Student: The target is a DUF5666 domain-containing protein from a Gemmatimonadales bacterium: MSKLLIGAGVLTGALHHGWADYDSDRAFTLEGTIRKVEYVNPHVLVQVRPAADTTRIWLAVLAPPSRMTRRGLPQDSVRVGQSATLYGYPHREHSDEMRTERITIGDRTTELR

The starting binder is an antibody Fv: VH: QVQLVQSGAEVKKPGESVKVSCKASGYTSNYYKIHWVRQAPGQGLEWMGWIYPGSGNTQYNEKFKGRVTITADKSTSTAYMELSSLRSEDTAVYYCARSPFVLDYWGQGTTVTVSS VL: DIQMTQSPSSLSASVGDRVTITCKASQNIGEDLAWYQQKPGKAPKLLISSASSLASGVPSRFSGSGSGTDFTLTISSLQPEDFATYFCQQDFTTPLTFGQGTKVEIK

In silico complex, binder last:
């Protein structure tokens, strides 16, 4: 993991350390409603309004589109208005941002790591 | 700290082009678009377009189609907006701002003055 | 394109006043509305996203409400640092569009 040149505009397809910005010692579950979806590389992004605090909005970083699709979450299966439960890790510096290890929509839980 | 730092003010003549830079720091740029928004003196804000620096994908406001080009250099974490065939009506402060979803951090603005 | 119309264009108020600014979209945009504050010579600053969600670090005297086409920004007790111009912006579809702004001035 490892060896990547950062800040010099790394041009490899092996970028991978994005989990280091998130605090794995503070794993948590976010339950809420999906407000927006960007199903794009390098990662699918969702905006989640928490059920427990509707005055806040979270950015949740999911998996790349190819992994999402392979795992049974193609673009049309992640939609605005869905209830979702997201398990993952908060960003170390940005409040209301998380990296998602698994997501539950309906009765299906999908591992994203 | 998220920072977007823009290039300095420009004075141009009608018919010329201008290229404004926006250097990003303090965050992982892979996840975020850079938008360009301008504000003419005493006027509101006008969205020009965005770029996803990681992919180079862009979308433009049709009002500026053919005159605006947005690019990015991943090696320097810098986005660029070039506006060609300048007119006096293009006199404005030009801002870069990042998303997704909302424009949460903005550059300081670059004043472009177009006068004959 | 979605037109965003703010009201009023300007207002005069005193410290401690309750200030209400409205924004109307030309079509249903759900809750896909943001509010920005801009002071002279400065870039806009995000106050509210998704119609009602306060951005990090924004004082609780700011609140937003509404959905569909009609939205409101409220400052419950105006402070000296709140004299500025406020813009709404829809983020429902491109092109992204802004209201024309509401200038809040000292009475």
């Amino acid at each position: 993991m490892s060896k990547l040149l950062i800040g010099a505009g790394v041009l490899t397809g092996a970028l991978h350390h994005g989990w280091a910005d998130y605090d794995s010692d503070r794993a948590f579950t976010l339950e809420g409603t999906i407000r927006k979806v960007e199903y794009v590389n390098p990662h699918v992004l969702v905006q989640v309004r928490p059920a427990a605090d509707t005055t806040r909005i979270w950015l949740a970083v999911l998996a790349p589109p190819s992994r999402m699709t392979r795992r049974g979450l193609p673009q049309d299966s992640v939609r605005v208005g869905q209830s979702a439960t997201l398990y993952g890790y908060p960003h170390r510096e940005h409040s209301d941002e998380m990296r998602t290890e698994r997501i539950t929509i309906g009765d299906r839980t999908t591992e994203l790591r | 700290q998220v920072q977007l730092v823009q290039s300095g003010a420009e004075v141009k003549k009608p018919g010329e082009s201008v290229k404004v830079s926006c250097k990003a720091s303090g965050y992982t740029s892979n996840y975020y678009k850079i938008h360009w928004v301008r504000q003419a003196p005493g006027q509101g804000l006008e969205w020009m377009g965005w770029i996803y620096p990681g992919s180079g994908n862009t979308q433009y406001n049709e009002k500026f189609k053919g005159r605006v080009t947005i690019t990015a250099d991943k090696s320097t974490s810098t986005a660029y907006m070039e506006l060609s065939s300048l007119r006096s009506e293009d006199t404005a402060v030009y801002y870069c701002a990042r998303s997704p979803f909302v424009l949460d951090y903005w550059g300081q603005g670059t004043t472009v003055t177009v006068s004959s | 394109d979605i037109q965003m119309t703010q009201s009023p264009s300007s207002l005069s108020a005193s410290v401690g006043d309750r200030v209400t600014i409205t924004c109307k979209a030309s079509q249903n945009i759900g809750e896909d509305l943001a509010w920005y504050q801009q002071k002279p010579g400065k870039a806009p600053k995000l106050l509210i996203s998704s119609a009602s969600s306060l951005a990090s670090g924004v004082p609780s005297r700011f609140s937003g409400s509404g959905s569909g086409t009609d939205f409101t920004l409220t400052i419950s007790s105006l402070q000296p640092e709140d004299f500025a111009t406020y813009f709404c912006q829809q983020d429902f579809t491109t092109p992204l569009t802004f209201g024309q702004g509401t200038k809040v001035e000292i009475k």

Where do they meet?

Tutor: All the structures and binding changes here come from computation, not measurement. Numbering runs sequentially along each chain, and antibody residues are marked heavy or light.

The site is a set of strands and neighbouring loops. Heavy Pro100 and Phe101 cover target Leu45 and Leu59, while heavy Lys33 pairs with target Glu38. The acidic light Glu31, Asp32 and Asp91 face a basic patch of target Arg35, Lys36 and Arg49.

Student: What does heavy Tyr27Leu do, in CDR-H1?

Tutor: Computed binding stays about the same, so the starting design remains the baseline. Tyrosine only grazes target His94, and leucine only grazes target Asp21. Heavy Thr28 loses its hydrogen bond to that aspartate, at no evident cost.

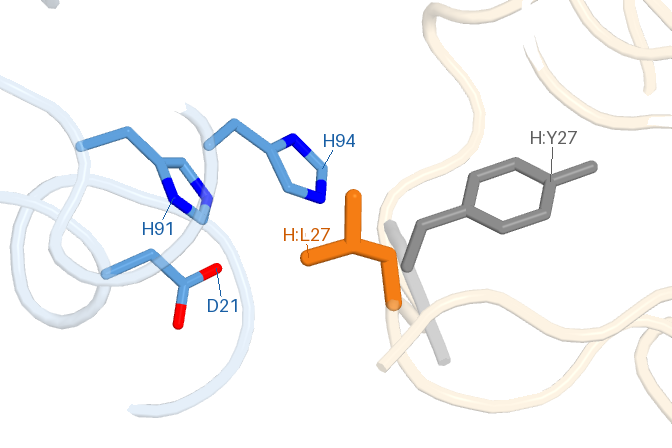
Heavy Tyr27Leu near target Asp21 and His94, with the old side chain gray, the new one orange and target residues blue. Dashes in these pictures mark polar contacts in a single prediction; only those that persist from model to model count as bonds in the text.

Student: And heavy Gly54Phe, in CDR-H2?

Tutor: Computed binding goes up, and this mutant becomes the baseline. Glycine makes no lasting contact, whereas phenylalanine rests against target Pro42. Aromatic rings pack well on proline, which probably explains the gain.

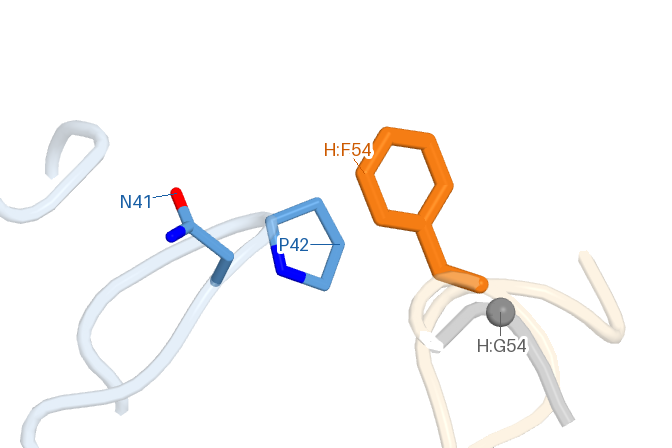
Heavy Gly54Phe beside target Asn41 and Pro42.

Student: What about heavy Tyr27Leu together with light Ser53Tyr?

Tutor: Computed binding goes down sharply, and neither is kept. Light Ser53, in CDR-L2, sits against target Arg56 and Ile57, but the mutant cannot be placed reliably. Since heavy Tyr27Leu alone is harmless on the earlier baseline, crowding by the new tyrosine is the likelier cause.

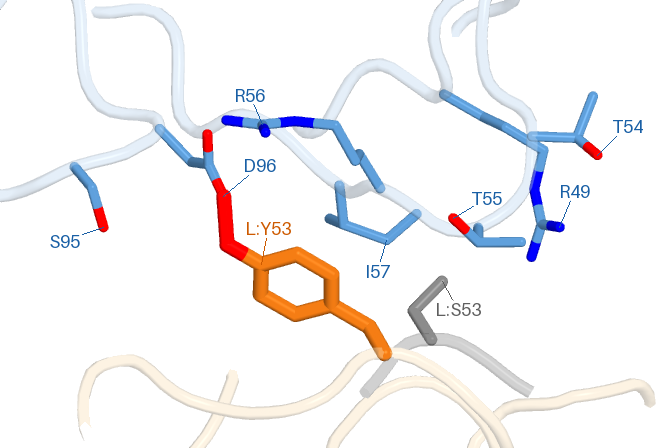
Light Ser53Tyr among target Arg49, Thr55, Arg56 and Ile57.

Student: How does heavy Phe101Ile fare, in CDR-H3?

Tutor: It takes computed binding down, so phenylalanine stays. The ring spans target Lys36 to Glu38, Leu45 to Gln47, and Leu59. Isoleucine reaches only Gln47 and Leu59, and light Ser50 and Ser56 lose hydrogen bonds. A smaller, branched side chain seems unable to cover this broad surface.

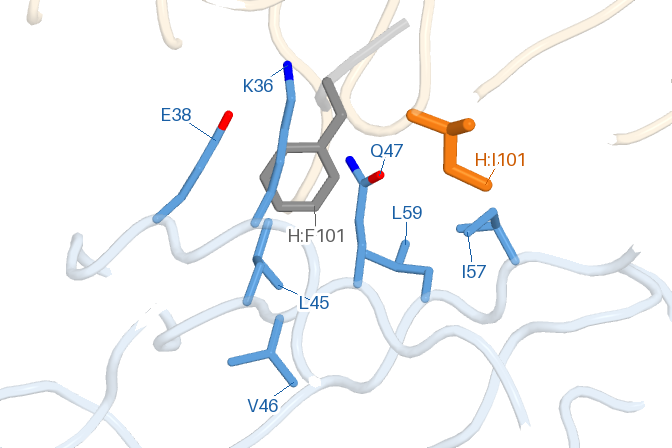
Heavy Phe101Ile with target Lys36, Leu45, Gln47 and Leu59.

Student: What happens with light Ser52Asn, in CDR-L2?

Tutor: Computed binding holds level, and the baseline stands. Serine skims target Arg49 and Thr55, while asparagine hydrogen-bonds to Arg49. That bond may merely replace one with water.

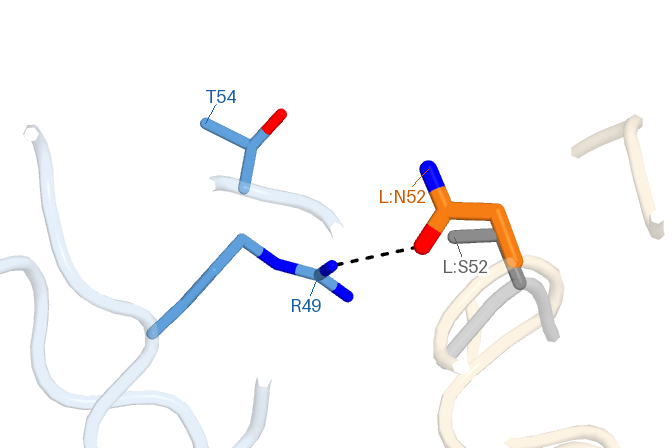
Light Ser52Asn near target Arg49 and Thr54.

Student: And heavy Tyr27Glu?

Tutor: There is little change in computed binding, so it is not adopted. Glutamate turns a faint contact with target His94 into a hydrogen bond, but brings negative charge close to target Asp21. The effects may cancel.

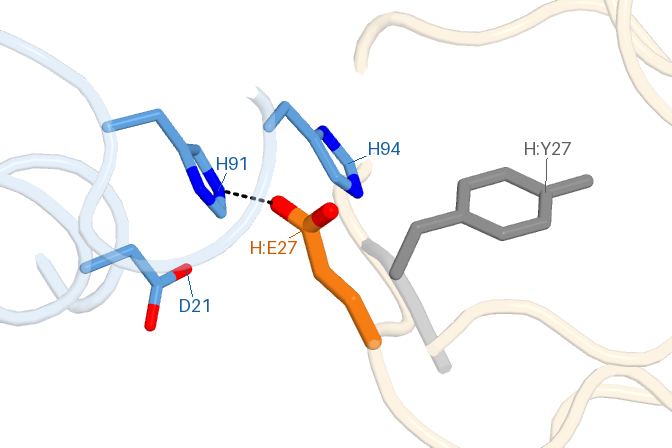
Heavy Tyr27Glu with target Asp21, His91 and His94.

Student: What comes of heavy Tyr31Trp plus light Thr93Ser?

Tutor: The pair sends computed binding up, and both join the baseline. In CDR-H1, tryptophan keeps tyrosine's contacts with target Pro42 and His43 and also reaches Gly18 and Val61. Nearby packing adjusts, with heavy Tyr32 gaining target Leu45 and heavy Phe101 losing target Leu59. Light position 93, in CDR-L3, has no stable contact either way. The larger ring is the plausible contributor, but neither mutation appears alone.

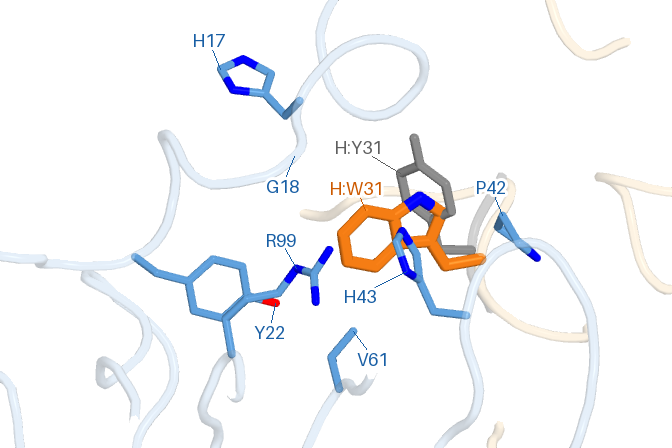
Heavy Tyr31Trp among target Gly18, Pro42, His43 and Val61.

Student: How about heavy Ser29Asn with heavy Phe101Lys?

Tutor: Computed binding goes a long way down, and both are discarded. Lysine gives up the ring's broad footprint, instead touching target Ile57 and bonding to its backbone. Heavy Tyr32 also leaves target Leu45 and Leu59. In CDR-H1, asparagine makes hydrogen bonds to target Asp21 and Tyr22 that serine lacks, apparently too little to offset the lost packing.

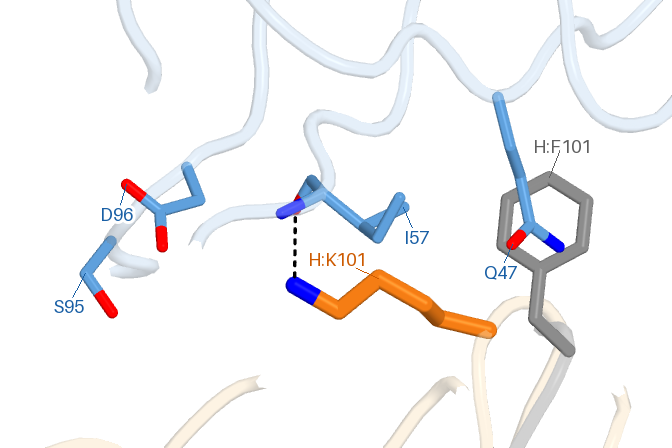
Heavy Phe101Lys near target Gln47 and Ile57, with the old binder laid onto the new pose.

Student: What does heavy Tyr52Arg do, in CDR-H2?

Tutor: Computed binding goes up, making this the baseline. Tyrosine lies against target Val40 and Asn41 and bonds to the latter's backbone. Arginine keeps Val40 and forms a salt bridge with target Glu38, while heavy Phe101 regains target Leu59. A second positive partner for that glutamate, alongside heavy Lys33, likely helps.

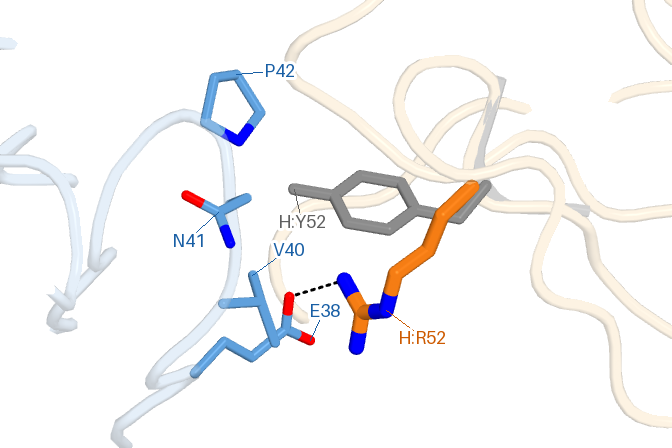
Heavy Tyr52Arg beside target Glu38, Val40 and Asn41.

Student: And heavy Phe101Leu?

Tutor: Down goes computed binding, steeply, so the baseline is unchanged. No dependable arrangement emerges to compare with phenylalanine's wide contact across the strands. Together with the isoleucine mutant, this suggests that being hydrophobic is not enough here.

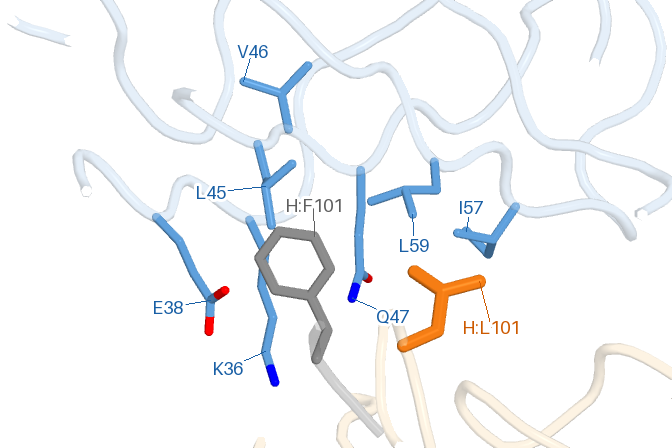
Heavy Phe101Leu with target Lys36, Leu45, Gln47 and Leu59.

Student: What about heavy Trp31Leu and light Ser52Thr together?

Tutor: Computed binding goes down, and neither carries forward. Leucine retains target Pro42 and His43 and picks up Leu45, but loses Gly18 and Val61. Threonine, like serine, only brushes the target around Arg49 and Thr55. Losing tryptophan's reach is the likelier explanation, though the pairing leaves that open.

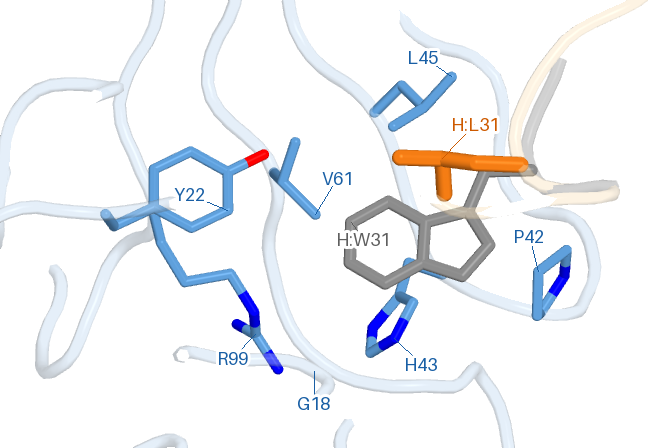
Heavy Trp31Leu among target Gly18, Pro42, His43, Leu45 and Val61.

Student: And heavy Tyr32Ser with light Ser56Arg?

Tutor: This mutant brings computed binding down and is set aside. Heavy Tyr32, in CDR-H1, covers target Leu45 and Leu59 and hydrogen-bonds to Glu97. Light Ser56, in CDR-L2, bonds to target Ser95. Neither replacement holds a contact, and the antibody shifts, bringing heavy Ser29 to target His94 and Glu97. Either mutation could be responsible.

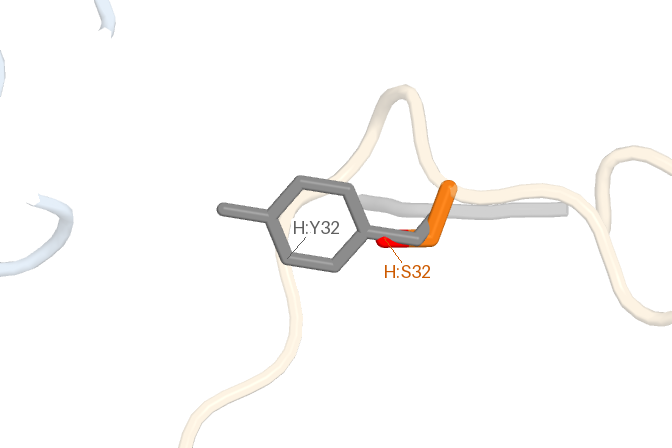
Heavy Tyr32Ser, with the old binder laid onto the new pose and no target residue close enough to draw.

Student: How does light Ser53Gly compare?

Tutor: Computed binding barely moves, so serine stays. In this baseline it bonds to target Arg49 and leans on Ile57, both of which glycine scarcely meets. Light Ser52 picks up a bond to that arginine, perhaps compensating.

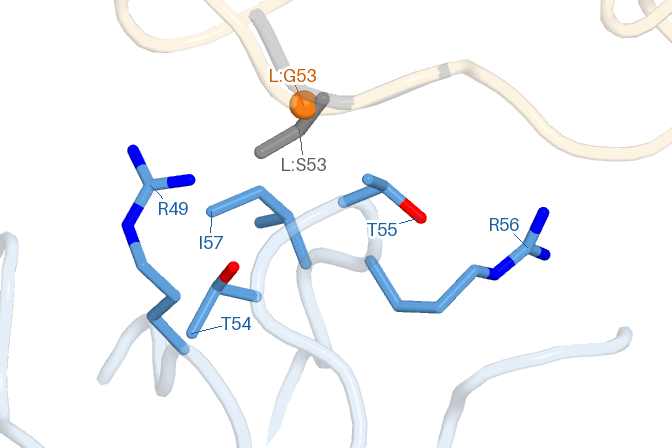
Light Ser53Gly near target Arg49, Thr55 and Ile57.

Student: What do heavy Tyr32Lys and heavy Phe101Lys do together?

Tutor: They drive computed binding far down, so the baseline keeps both rings. Tyrosine covers target Leu45 and Leu59 and bonds to Glu97, and phenylalanine lies across the same leucines and their strand neighbours. The mutant's placement is too uncertain to read contacts from, but two charged, flexible lysines probably suit that hydrophobic patch poorly.

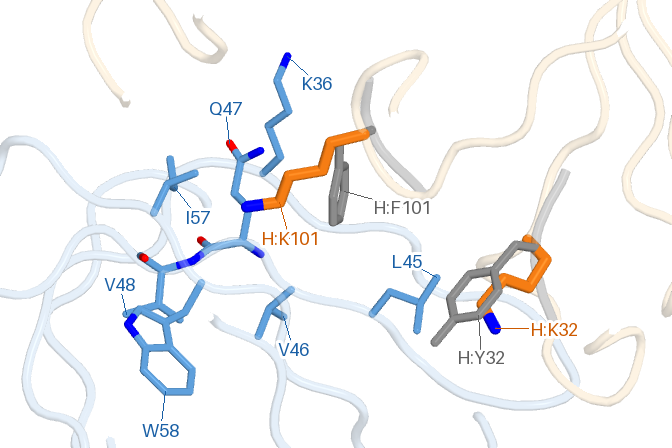
Heavy Phe101Lys and Tyr32Lys with target Lys36, Leu45, Gln47 and Ile57, the mutant laid onto the earlier design's pose.

Student: What happens with heavy Leu103Ile and light Asp91Glu?

Tutor: Together they move computed binding up, and both enter the baseline. Heavy position 103, in CDR-H3, has no persistent target contact before or after. Light position 91, in CDR-L3, keeps its salt bridge to target Lys36. Elsewhere, heavy Trp31 gains target Arg99, while light Ser50 loses hydrogen bonds to target Gln47 and Arg49. These contacts do not clearly explain the gain.

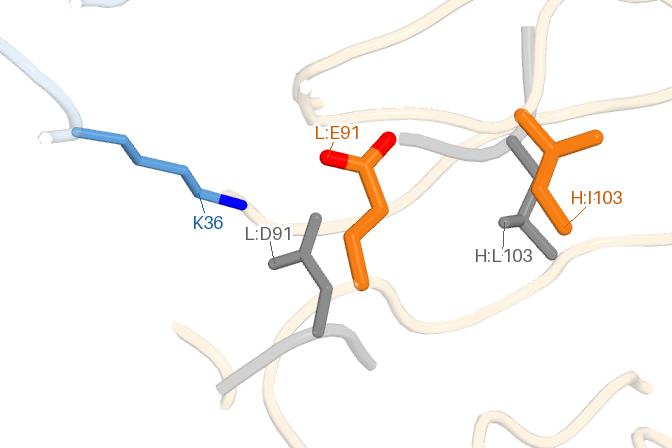
Light Asp91Glu and heavy Leu103Ile, with target Lys36.

Student: Which design comes out best overall?

Tutor: That one, with predicted binding far above the start and a confidently modelled interface. It carries heavy Tyr31Trp, Tyr52Arg, Gly54Phe and Leu103Ile, plus light Asp91Glu and Thr93Ser: VH: QVQLVQSGAEVKKPGESVKVSCKASGYTSNWYKIHWVRQAPGQGLEWMGWIRPFSGNTQYNEKFKGRVTITADKSTSTAYMELSSLRSEDTAVYYCARSPFVIDYWGQGTTVTVSS VL: DIQMTQSPSSLSASVGDRVTITCKASQNIGEDLAWYQQKPGKAPKLLISSASSLASGVPSRFSGSGSGTDFTLTISSLQPEDFATYFCQQEFSTPLTFGQGTKVEIK

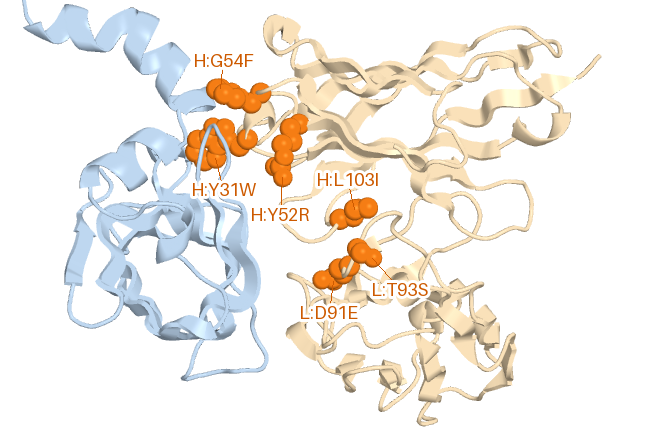
The final complex, with the target pale blue, the binder pale orange and side chains that differ from the start as orange spheres.

Student: So what does this target want from a binder?

Tutor: The predictions favor aromatic packing flanked by complementary charges. Heavy position 101 prefers phenylalanine across the strands, and heavy Phe54 adds a ring against target Pro42. Heavy Trp31 and Tyr32 also look valuable, though their evidence comes from paired mutations. Positive side chains at heavy 33 and 52 meet target Glu38, while acids at light 31, 32 and 91 meet target Arg35, Lys36 and Arg49.

The predictions argue against aliphatic residues or lysine at heavy 101 and, less certainly, against shrinking heavy 31 or 32 or adding bulk at light 53. Extra hydrogen bonds from heavy 27 or light 52 bring little computed benefit.